Researcher: The target is 4-hydroxy-4-methyl-2-oxoglutarate aldolase from Guillardia theta: MNALKHGTRSFFSPSCFKGMQLATQLSSRSSFYTRAPSQQFAPRAFLSSFATADICDSYGLDVSKISSDHGVKVIDPSLNFKNFGGQSEFCGSIVTIKAYESNPLVRATLQEDGNGRVLVVDAGGSTRCAMLGGNLAEIGEKNGWAGIVVYGCIRDSKEISNICIGVKALNTHPVKSHKDEKGVRDVPLHFGGVTIRPGDYMYSDSDGILIMPGPVK

The starting design is a 71-residue minibinder: MTLEEAIEETLEDMLEEIENEEDEEEKERMRRAYEKVRANYPEQIAKWRKGGANEYVAHYHFLQYIARVVQ

Co-folded model of the target and the binder:
């Protein structure tokens, strides 16, 4: 709306922008998600057929039910996960890695067919090095990963913002991680006040990150 | 509506968006993307299903796939 003041400091990176505009238009036209748009305005600005707030509402969640077991878990917003990828909204079945300051397993996993899945890397929240850079984000995108979430740091943030994949992390760090082969895949992860199990489902947007036992029905 | 019907609806809508594009160079680029999407989407759907997607998530991934191919 107030684009006149943006200057050159904002991320108007165009590499996936035009395709996202088309996909947003196609999403808003689809009868698969909505039936009657007559009173329901507000097609999303980007490629979103979901909103984490709407998902929570559909499960009947409010603050009075936080301590109940609903199957919908919210990663603690105090961790302040930041979006670095070219896609700020993404979802998929979760593949887990637990690896502290060592990323060869991250690379090996992203080299597999992603099949629309989301890789979650528990790096212990380390702020001493990056677990992911531009090369690995590009590999993830090319192999069909929907997103990569790093409980820790990433680098090459400018390059990553131009790659059409979801990338969330705590922060950036310019120092690379160890290349020794450490870590374990397909184990439960524990951070952000939740347990994240292999095969759980993630929905991520600008309002937060949901962990669920399966996709929204 | 089945996922396959939703995919075809989306492809028809994509063709309309392409025909409404005024820049001939961009229109031709989008047509090539359309042909690539149409040729390859059944394999992509199969991969997303293998990855655990239901019909809604598969269609969402299809929209994301279109965005990537158009870029």
């Amino acid at each position: 709306m107030n684009a006149l003041k943006h200057g050159t400091r904002s991320f108007f990176s165009p590499s996936c922008f035009k395709g996202m505009q088309l996909a947003t238009q196609l999403s808003s036209r689809s009868s698969f998600y909505t039936r009657a748009p007559s009173q329901q305005f507000a097609p999303r600005a980007f490629l979103s057929s979901f909103a984490t707030a709407d998902i929570c509402d559909s499960y009947g969640l409010d603050v009075s039910k936080i301590s109940s077991d609903h199957g919908v878990k919210v990663i603690d917003p105090s961790l302040n996960f930041k979006n670095f990828g070219g896609q700020s909204e993404f979802c998929g079945s979760i593949v887990t890695i637990k690896a502290y300051e060592s990323n060869p397993l991250v690379r090996a996993t992203l080299q597999e067919d992603g099949n629309g899945r989301v890789l979650v890397v528990d790096a212990g929240g380390s702020t001493r090095c990056a677990m992911l850079g531009g090369n690995l984000a590009e590999i993830g995108e090319k192999n069909g990963w929907a997103g990569i979430v790093v409980y820790g740091c990433i680098r090459d943030s400018k390059e990553i913002s131009n790659i059409c994949i979801g990338v969330k992390a705590l922060n950036t760090h310019p120092v690379k991680s160890h290349k020794d082969e450490k870590g374990v895949r397909d184990v439960p992860l524990h951070f952000g006040g939740v347990t994240i199990r292999p095969g759980d489902y993630m929905y991520s947007d600008s309002d937060g990150i949901l962990i669920m036992p399966g996709p929204v029905k | 509506m089945t996922l396959e019907e939703a995919i075809e609806e989306t492809l028809e809508d994509m063709l309309e968006e392409i025909e409404n594009e005024e820049d001939e160079e961009e229109k031709e680029r989008m047509r090539r993307a359309y042909e690539k999407v149409r040729a390859n989407y059944p394999e992509q759907i199969a991969k997303w299903r293998k990855g655990g997607a239901n019909e809604y998530v598969a269609h969402y991934h299809f929209l994301q796939y279109i965005a990537r191919v158009v870029q």

How does it sit?

Modeller: The structures and binding changes here are all computed, with no measurement to confirm them. The binder's first helix lies along the target's Leu22, Leu26, Arg29 and Phe32. Its third helix runs from the target's Tyr33, Cys91 and Tyr201 across to Gly19 and Cys16, while its second touches the target's Asn115.

Researcher: What happens to affinity with leucine 3 to phenylalanine?

Modeller: Predicted affinity holds steady. Leu3 only grazes the target's Phe32, whereas the new ring rests against it. That extra contact at the edge brings no clear benefit, so the starting design remains the running best.

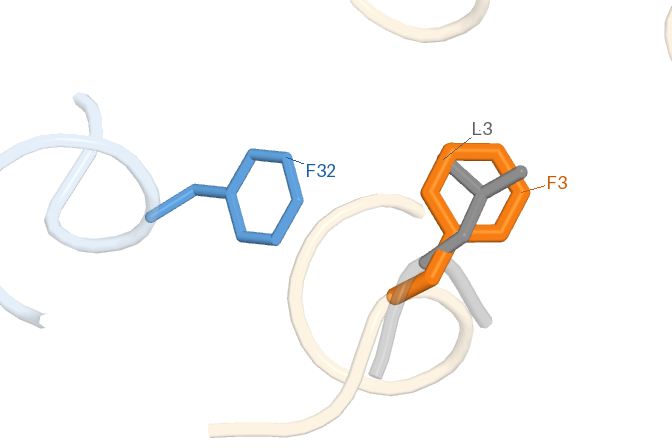
Leucine 3 to phenylalanine beside the target's Phe32, with the old side chain gray, the new one orange and target residues blue. Dashes in these pictures mark polar contacts in a single prediction; a bond that most other predictions lack is treated as absent in the text.

Researcher: Tell me what leucine 3 to tyrosine does.

Modeller: It lowers predicted affinity. Like leucine, tyrosine hardly reaches the target's Phe32. Since phenylalanine is tolerated, the hydroxyl may be responsible, though the contacts don't show how.

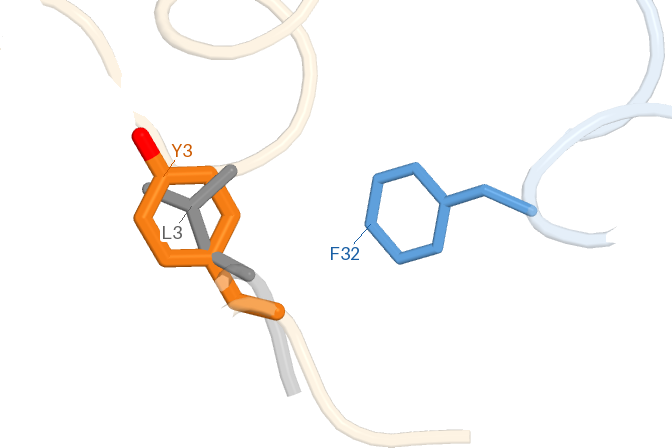
Leucine 3 to tyrosine, with the target's Phe32.

Researcher: Is glutamate 26 to tyrosine bad news for binding?

Modeller: No, good news: predicted binding rises. Glu26, in the second helix, has no lasting contact with the target. Tyrosine lies against the target's Lys18 and hydrogen-bonds to its backbone, while the binder's Met30 and Ile66 gain contact with the target's Leu22. The long ring with its polar tip seems to extend the interface. This candidate becomes the running best.

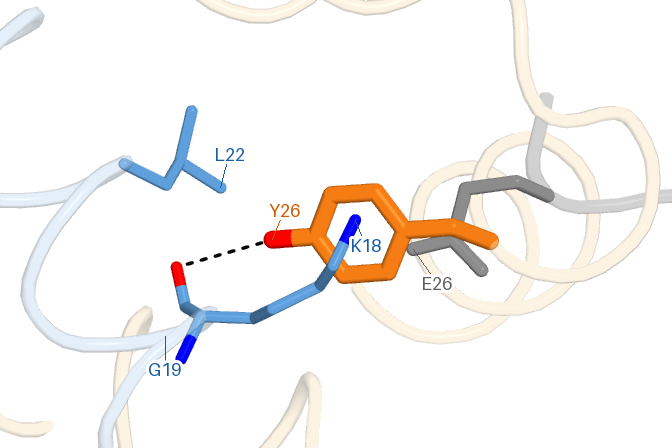
Glutamate 26 to tyrosine, with the target's Lys18, Gly19 and Leu22.

Researcher: Quick check on tyrosine 56 to asparagine: gain, loss or wash?

Modeller: A predicted wash. Tyr56, in the third helix, sits against the target's Phe32 and Tyr33. Asparagine instead meets the target's Phe46 and Leu47, hydrogen-bonding to the latter's backbone. The binder's Leu3 and Ala6 also trade Phe32 for Phe46, so gains may offset losses. Tyr56 stays.

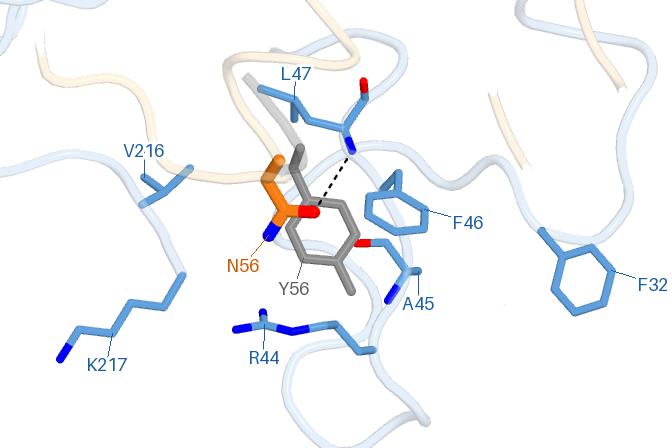
Tyrosine 56 to asparagine, with target residues including Phe32, Phe46 and Leu47.

Researcher: Does aspartate 13 to phenylalanine make this a better binder?

Modeller: No, it's predicted to be about the same. Asp13, in the first helix, forms a salt bridge and a backbone hydrogen bond with the target's Arg29. Phenylalanine gives up both but still lies against the arginine, which may compensate. Asp13 is retained.

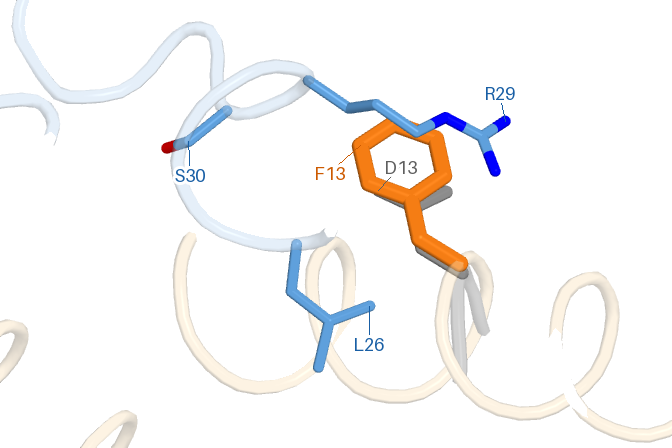
Aspartate 13 to phenylalanine, with the target's Leu26, Arg29 and Ser30.

Researcher: How does affinity respond to lysine 47 to proline?

Modeller: Predicted affinity falls sharply. Lys47 touches the target's Asn115, but with proline the binder has no reliable placement. Proline lacks the amide hydrogen that helices depend on, so it probably disrupts the second helix.

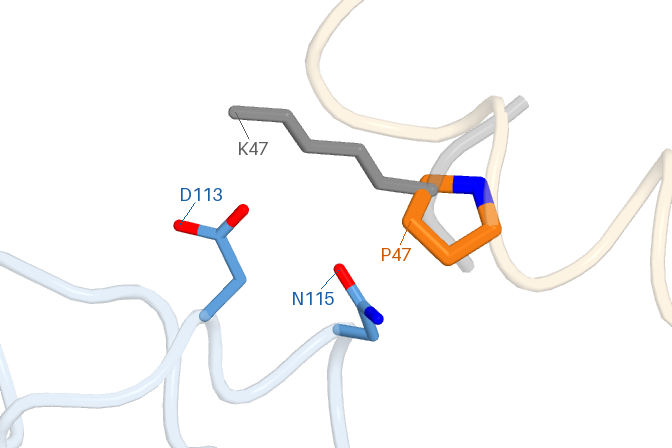
Lysine 47 to proline, overlaid on the earlier pose, with the target's Asp113 and Asn115.

Researcher: Tell me the effect of methionine 30 to lysine.

Modeller: It greatly lowers predicted affinity. Met30, in the second helix, nestles against the target's Leu22, and the lysine version finds no convincing fit. A charge is probably costly in that hydrophobic spot.

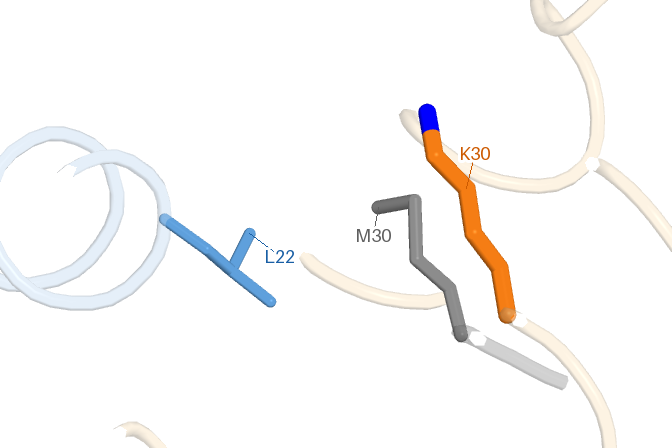
Methionine 30 to lysine, overlaid on the earlier pose, with the target's Leu22.

Researcher: Is lysine 50 to glycine bad news?

Modeller: Yes, predicted binding suffers badly. Lys50 only brushes the target's Asn115, yet with glycine the binder's position becomes uncertain. So light a contact hardly explains that; glycine's flexibility may loosen the end of the second helix.

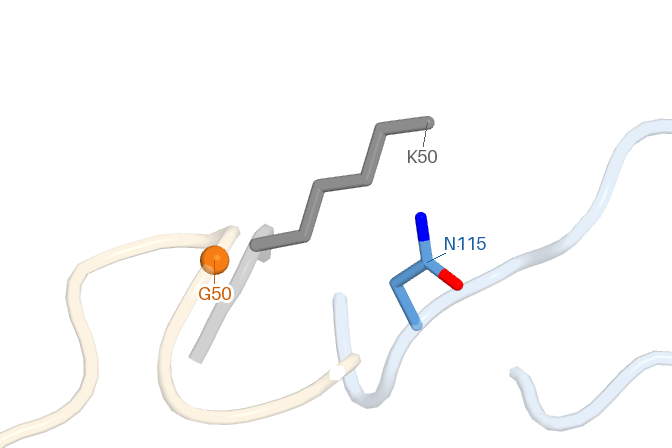
Lysine 50 to glycine, overlaid on the earlier pose, with the target's Asn115.

Researcher: Alanine 67 to methionine: gain, loss or wash?

Modeller: A predicted loss. Ala67, in the third helix, fits against the target's Gly19 and Met20. Methionine keeps those and reaches the target's Gln87 and Cys164, while the binder's Leu3 loses touch with the target's Phe32. The longer side chain may crowd a snug site.

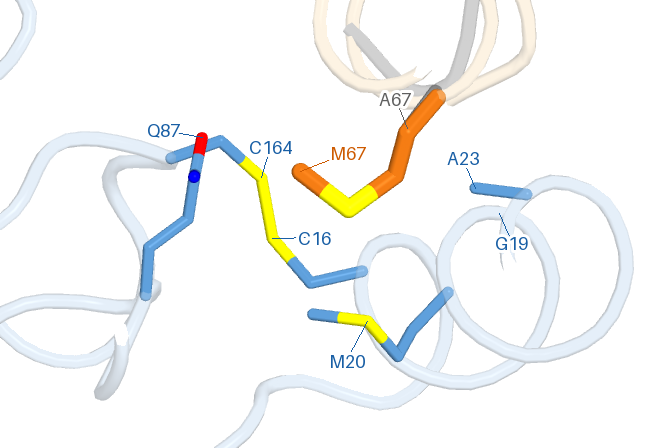
Alanine 67 to methionine, with target residues including Gly19, Met20, Gln87 and Cys164.

Researcher: Does tyrosine 60 to phenylalanine improve the binder?

Modeller: Yes, it's predicted to. Tyr60, in the third helix, contacts the target's Leu47, Phe50 and Cys91 and hydrogen-bonds to the backbone of Glu89. Phenylalanine loses that bond and Leu47, but settles among the target's Phe50, Glu89, Phe90 and Cys91, with its backbone bonded to Tyr33. The binder's Gln64 also gains the target's Met20. This largely nonpolar pocket apparently prefers a ring without a hydroxyl. The substitution joins Tyr26 in the running best.

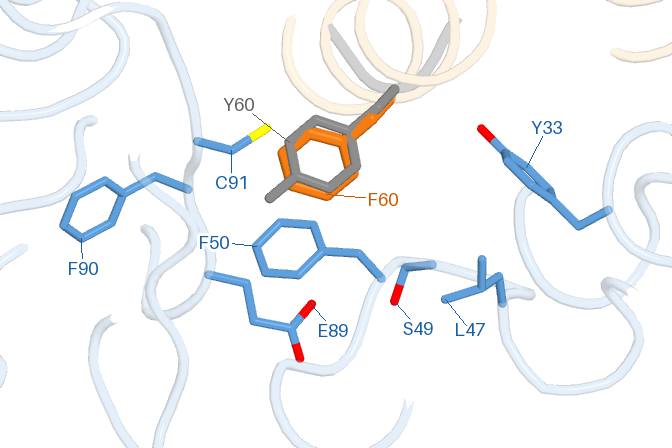
Tyrosine 60 to phenylalanine, with target residues including Tyr33, Phe50, Glu89, Phe90 and Cys91.

Researcher: What happens with glycine 51 to serine?

Modeller: Predicted affinity falls steeply. Gly51, closing the second helix, skims the target's Ser93, Asn115 and Arg117. With serine, no dependable arrangement emerges. The turn may need a backbone shape that glycine adopts most easily, or lack room for a side chain.

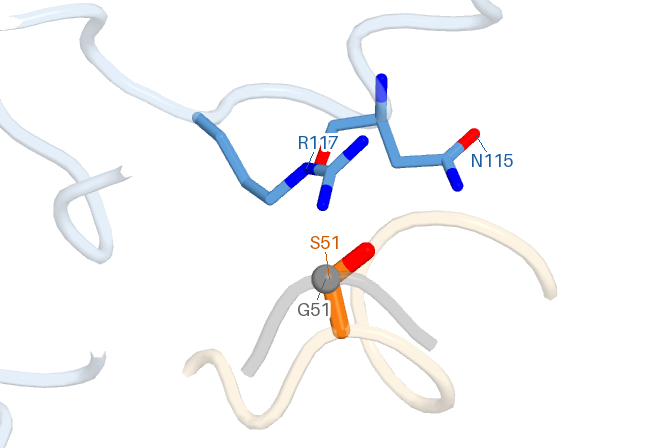
Glycine 51 to serine, overlaid on the earlier pose, with the target's Asn115 and Arg117.

Researcher: Tell me what alanine 53 to isoleucine does.

Modeller: It lowers predicted affinity a great deal. Ala53, in the loop before the third helix, scarcely touches the target's Tyr201. Isoleucine meets the target's Pro215, and the binder shifts. Despite some new contacts, its Lys47 leaves the target's Asn115, and its Asn54 loses the target's Pro215 and the hydrogen bond to Val216. The branched bulk probably forces the move.

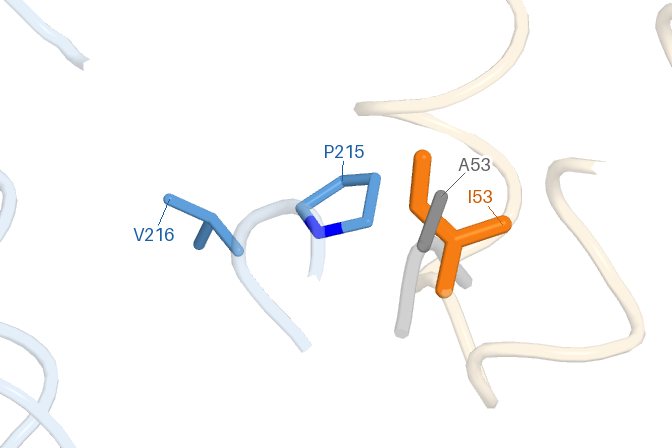
Alanine 53 to isoleucine, with the old binder overlaid on the new pose, beside the target's Pro215 and Val216.

Researcher: Is valine 57 to phenylalanine bad news for binding?

Modeller: Yes, predicted binding suffers severely. Val57, in the third helix, tucks against the target's Cys91 and Tyr201. The phenylalanine version cannot be placed with confidence, which suggests the ring is too big for that space.

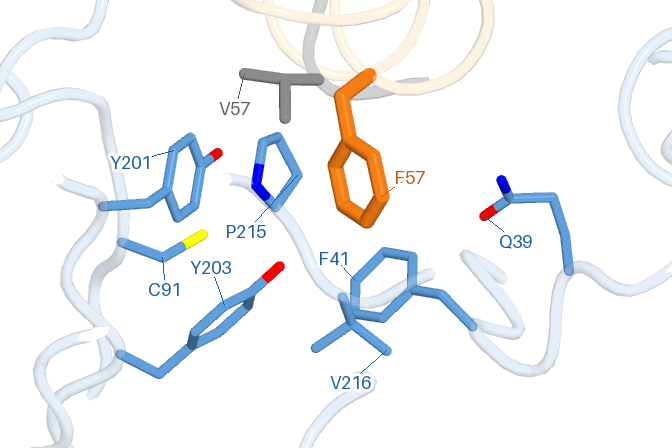
Valine 57 to phenylalanine, with target residues including Cys91, Tyr201 and Tyr203.

Researcher: Glutamate 25 to aspartate: gain, loss or wash?

Modeller: A predicted wash. Neither side chain, in the second helix, keeps hold of the target, and the charge is unchanged. The binder's Glu17 picks up the target's Gln25 without evident benefit. Glu25 stays.

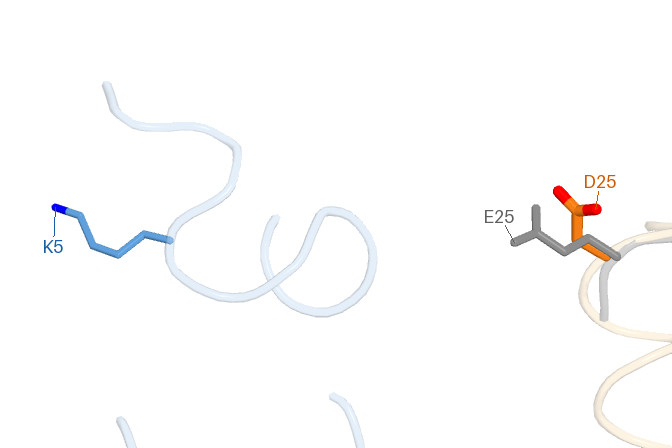
Glutamate 25 to aspartate, with the target's Lys5.

Researcher: Does tyrosine 56 to glutamate make a better binder?

Modeller: No, it's predicted to be much the same. Glutamate only grazes the target's Phe32 and Tyr33, where tyrosine sits firmly. Together with the asparagine result, this suggests the ring is dispensable. The running best is unchanged.

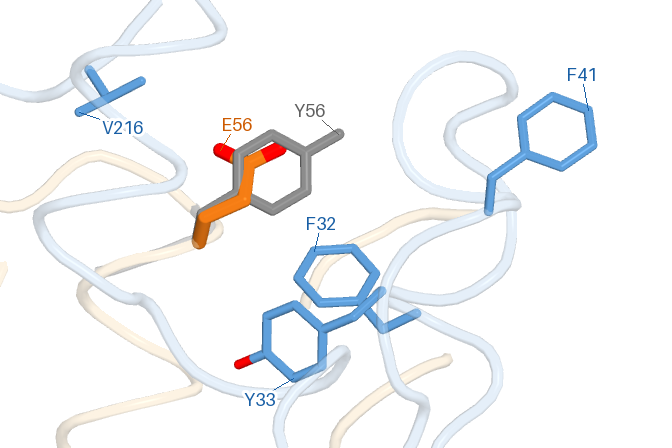
Tyrosine 56 to glutamate, with target residues including Phe32 and Tyr33.

Researcher: Which design comes out best overall?

Modeller: The one carrying glutamate 26 to tyrosine and tyrosine 60 to phenylalanine, predicted to bind far better than the start, with a confidently modelled interface: MTLEEAIEETLEDMLEEIENEEDEEYKERMRRAYEKVRANYPEQIAKWRKGGANEYVAHFHFLQYIARVVQ

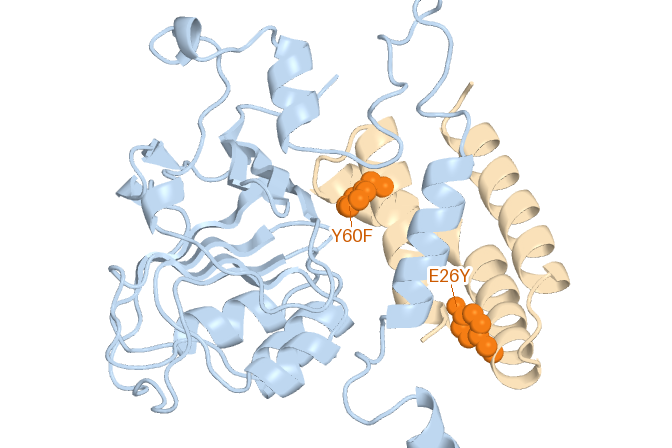
The final complex, with the target pale blue, the binder pale orange and side chains that differ from the start as orange spheres.

Researcher: What does this target want from a binder?

Modeller: The predictions favor phenylalanine at binder position 60, in the pocket by the target's Phe50, Phe90 and Cys91, and tyrosine at 26, reaching the target's Lys18. They favor a hydrophobic side chain at 30 against the target's Leu22, and compact ones at 57 and 67, where the surfaces seem to meet closely. Binder positions 13, 25 and 56 tolerate the changes tried, and 3 accepts phenylalanine but fares worse with tyrosine. The predictions argue against a charge at 30, proline at 47, glycine at 50, and added bulk at 51, 53, 57 or 67.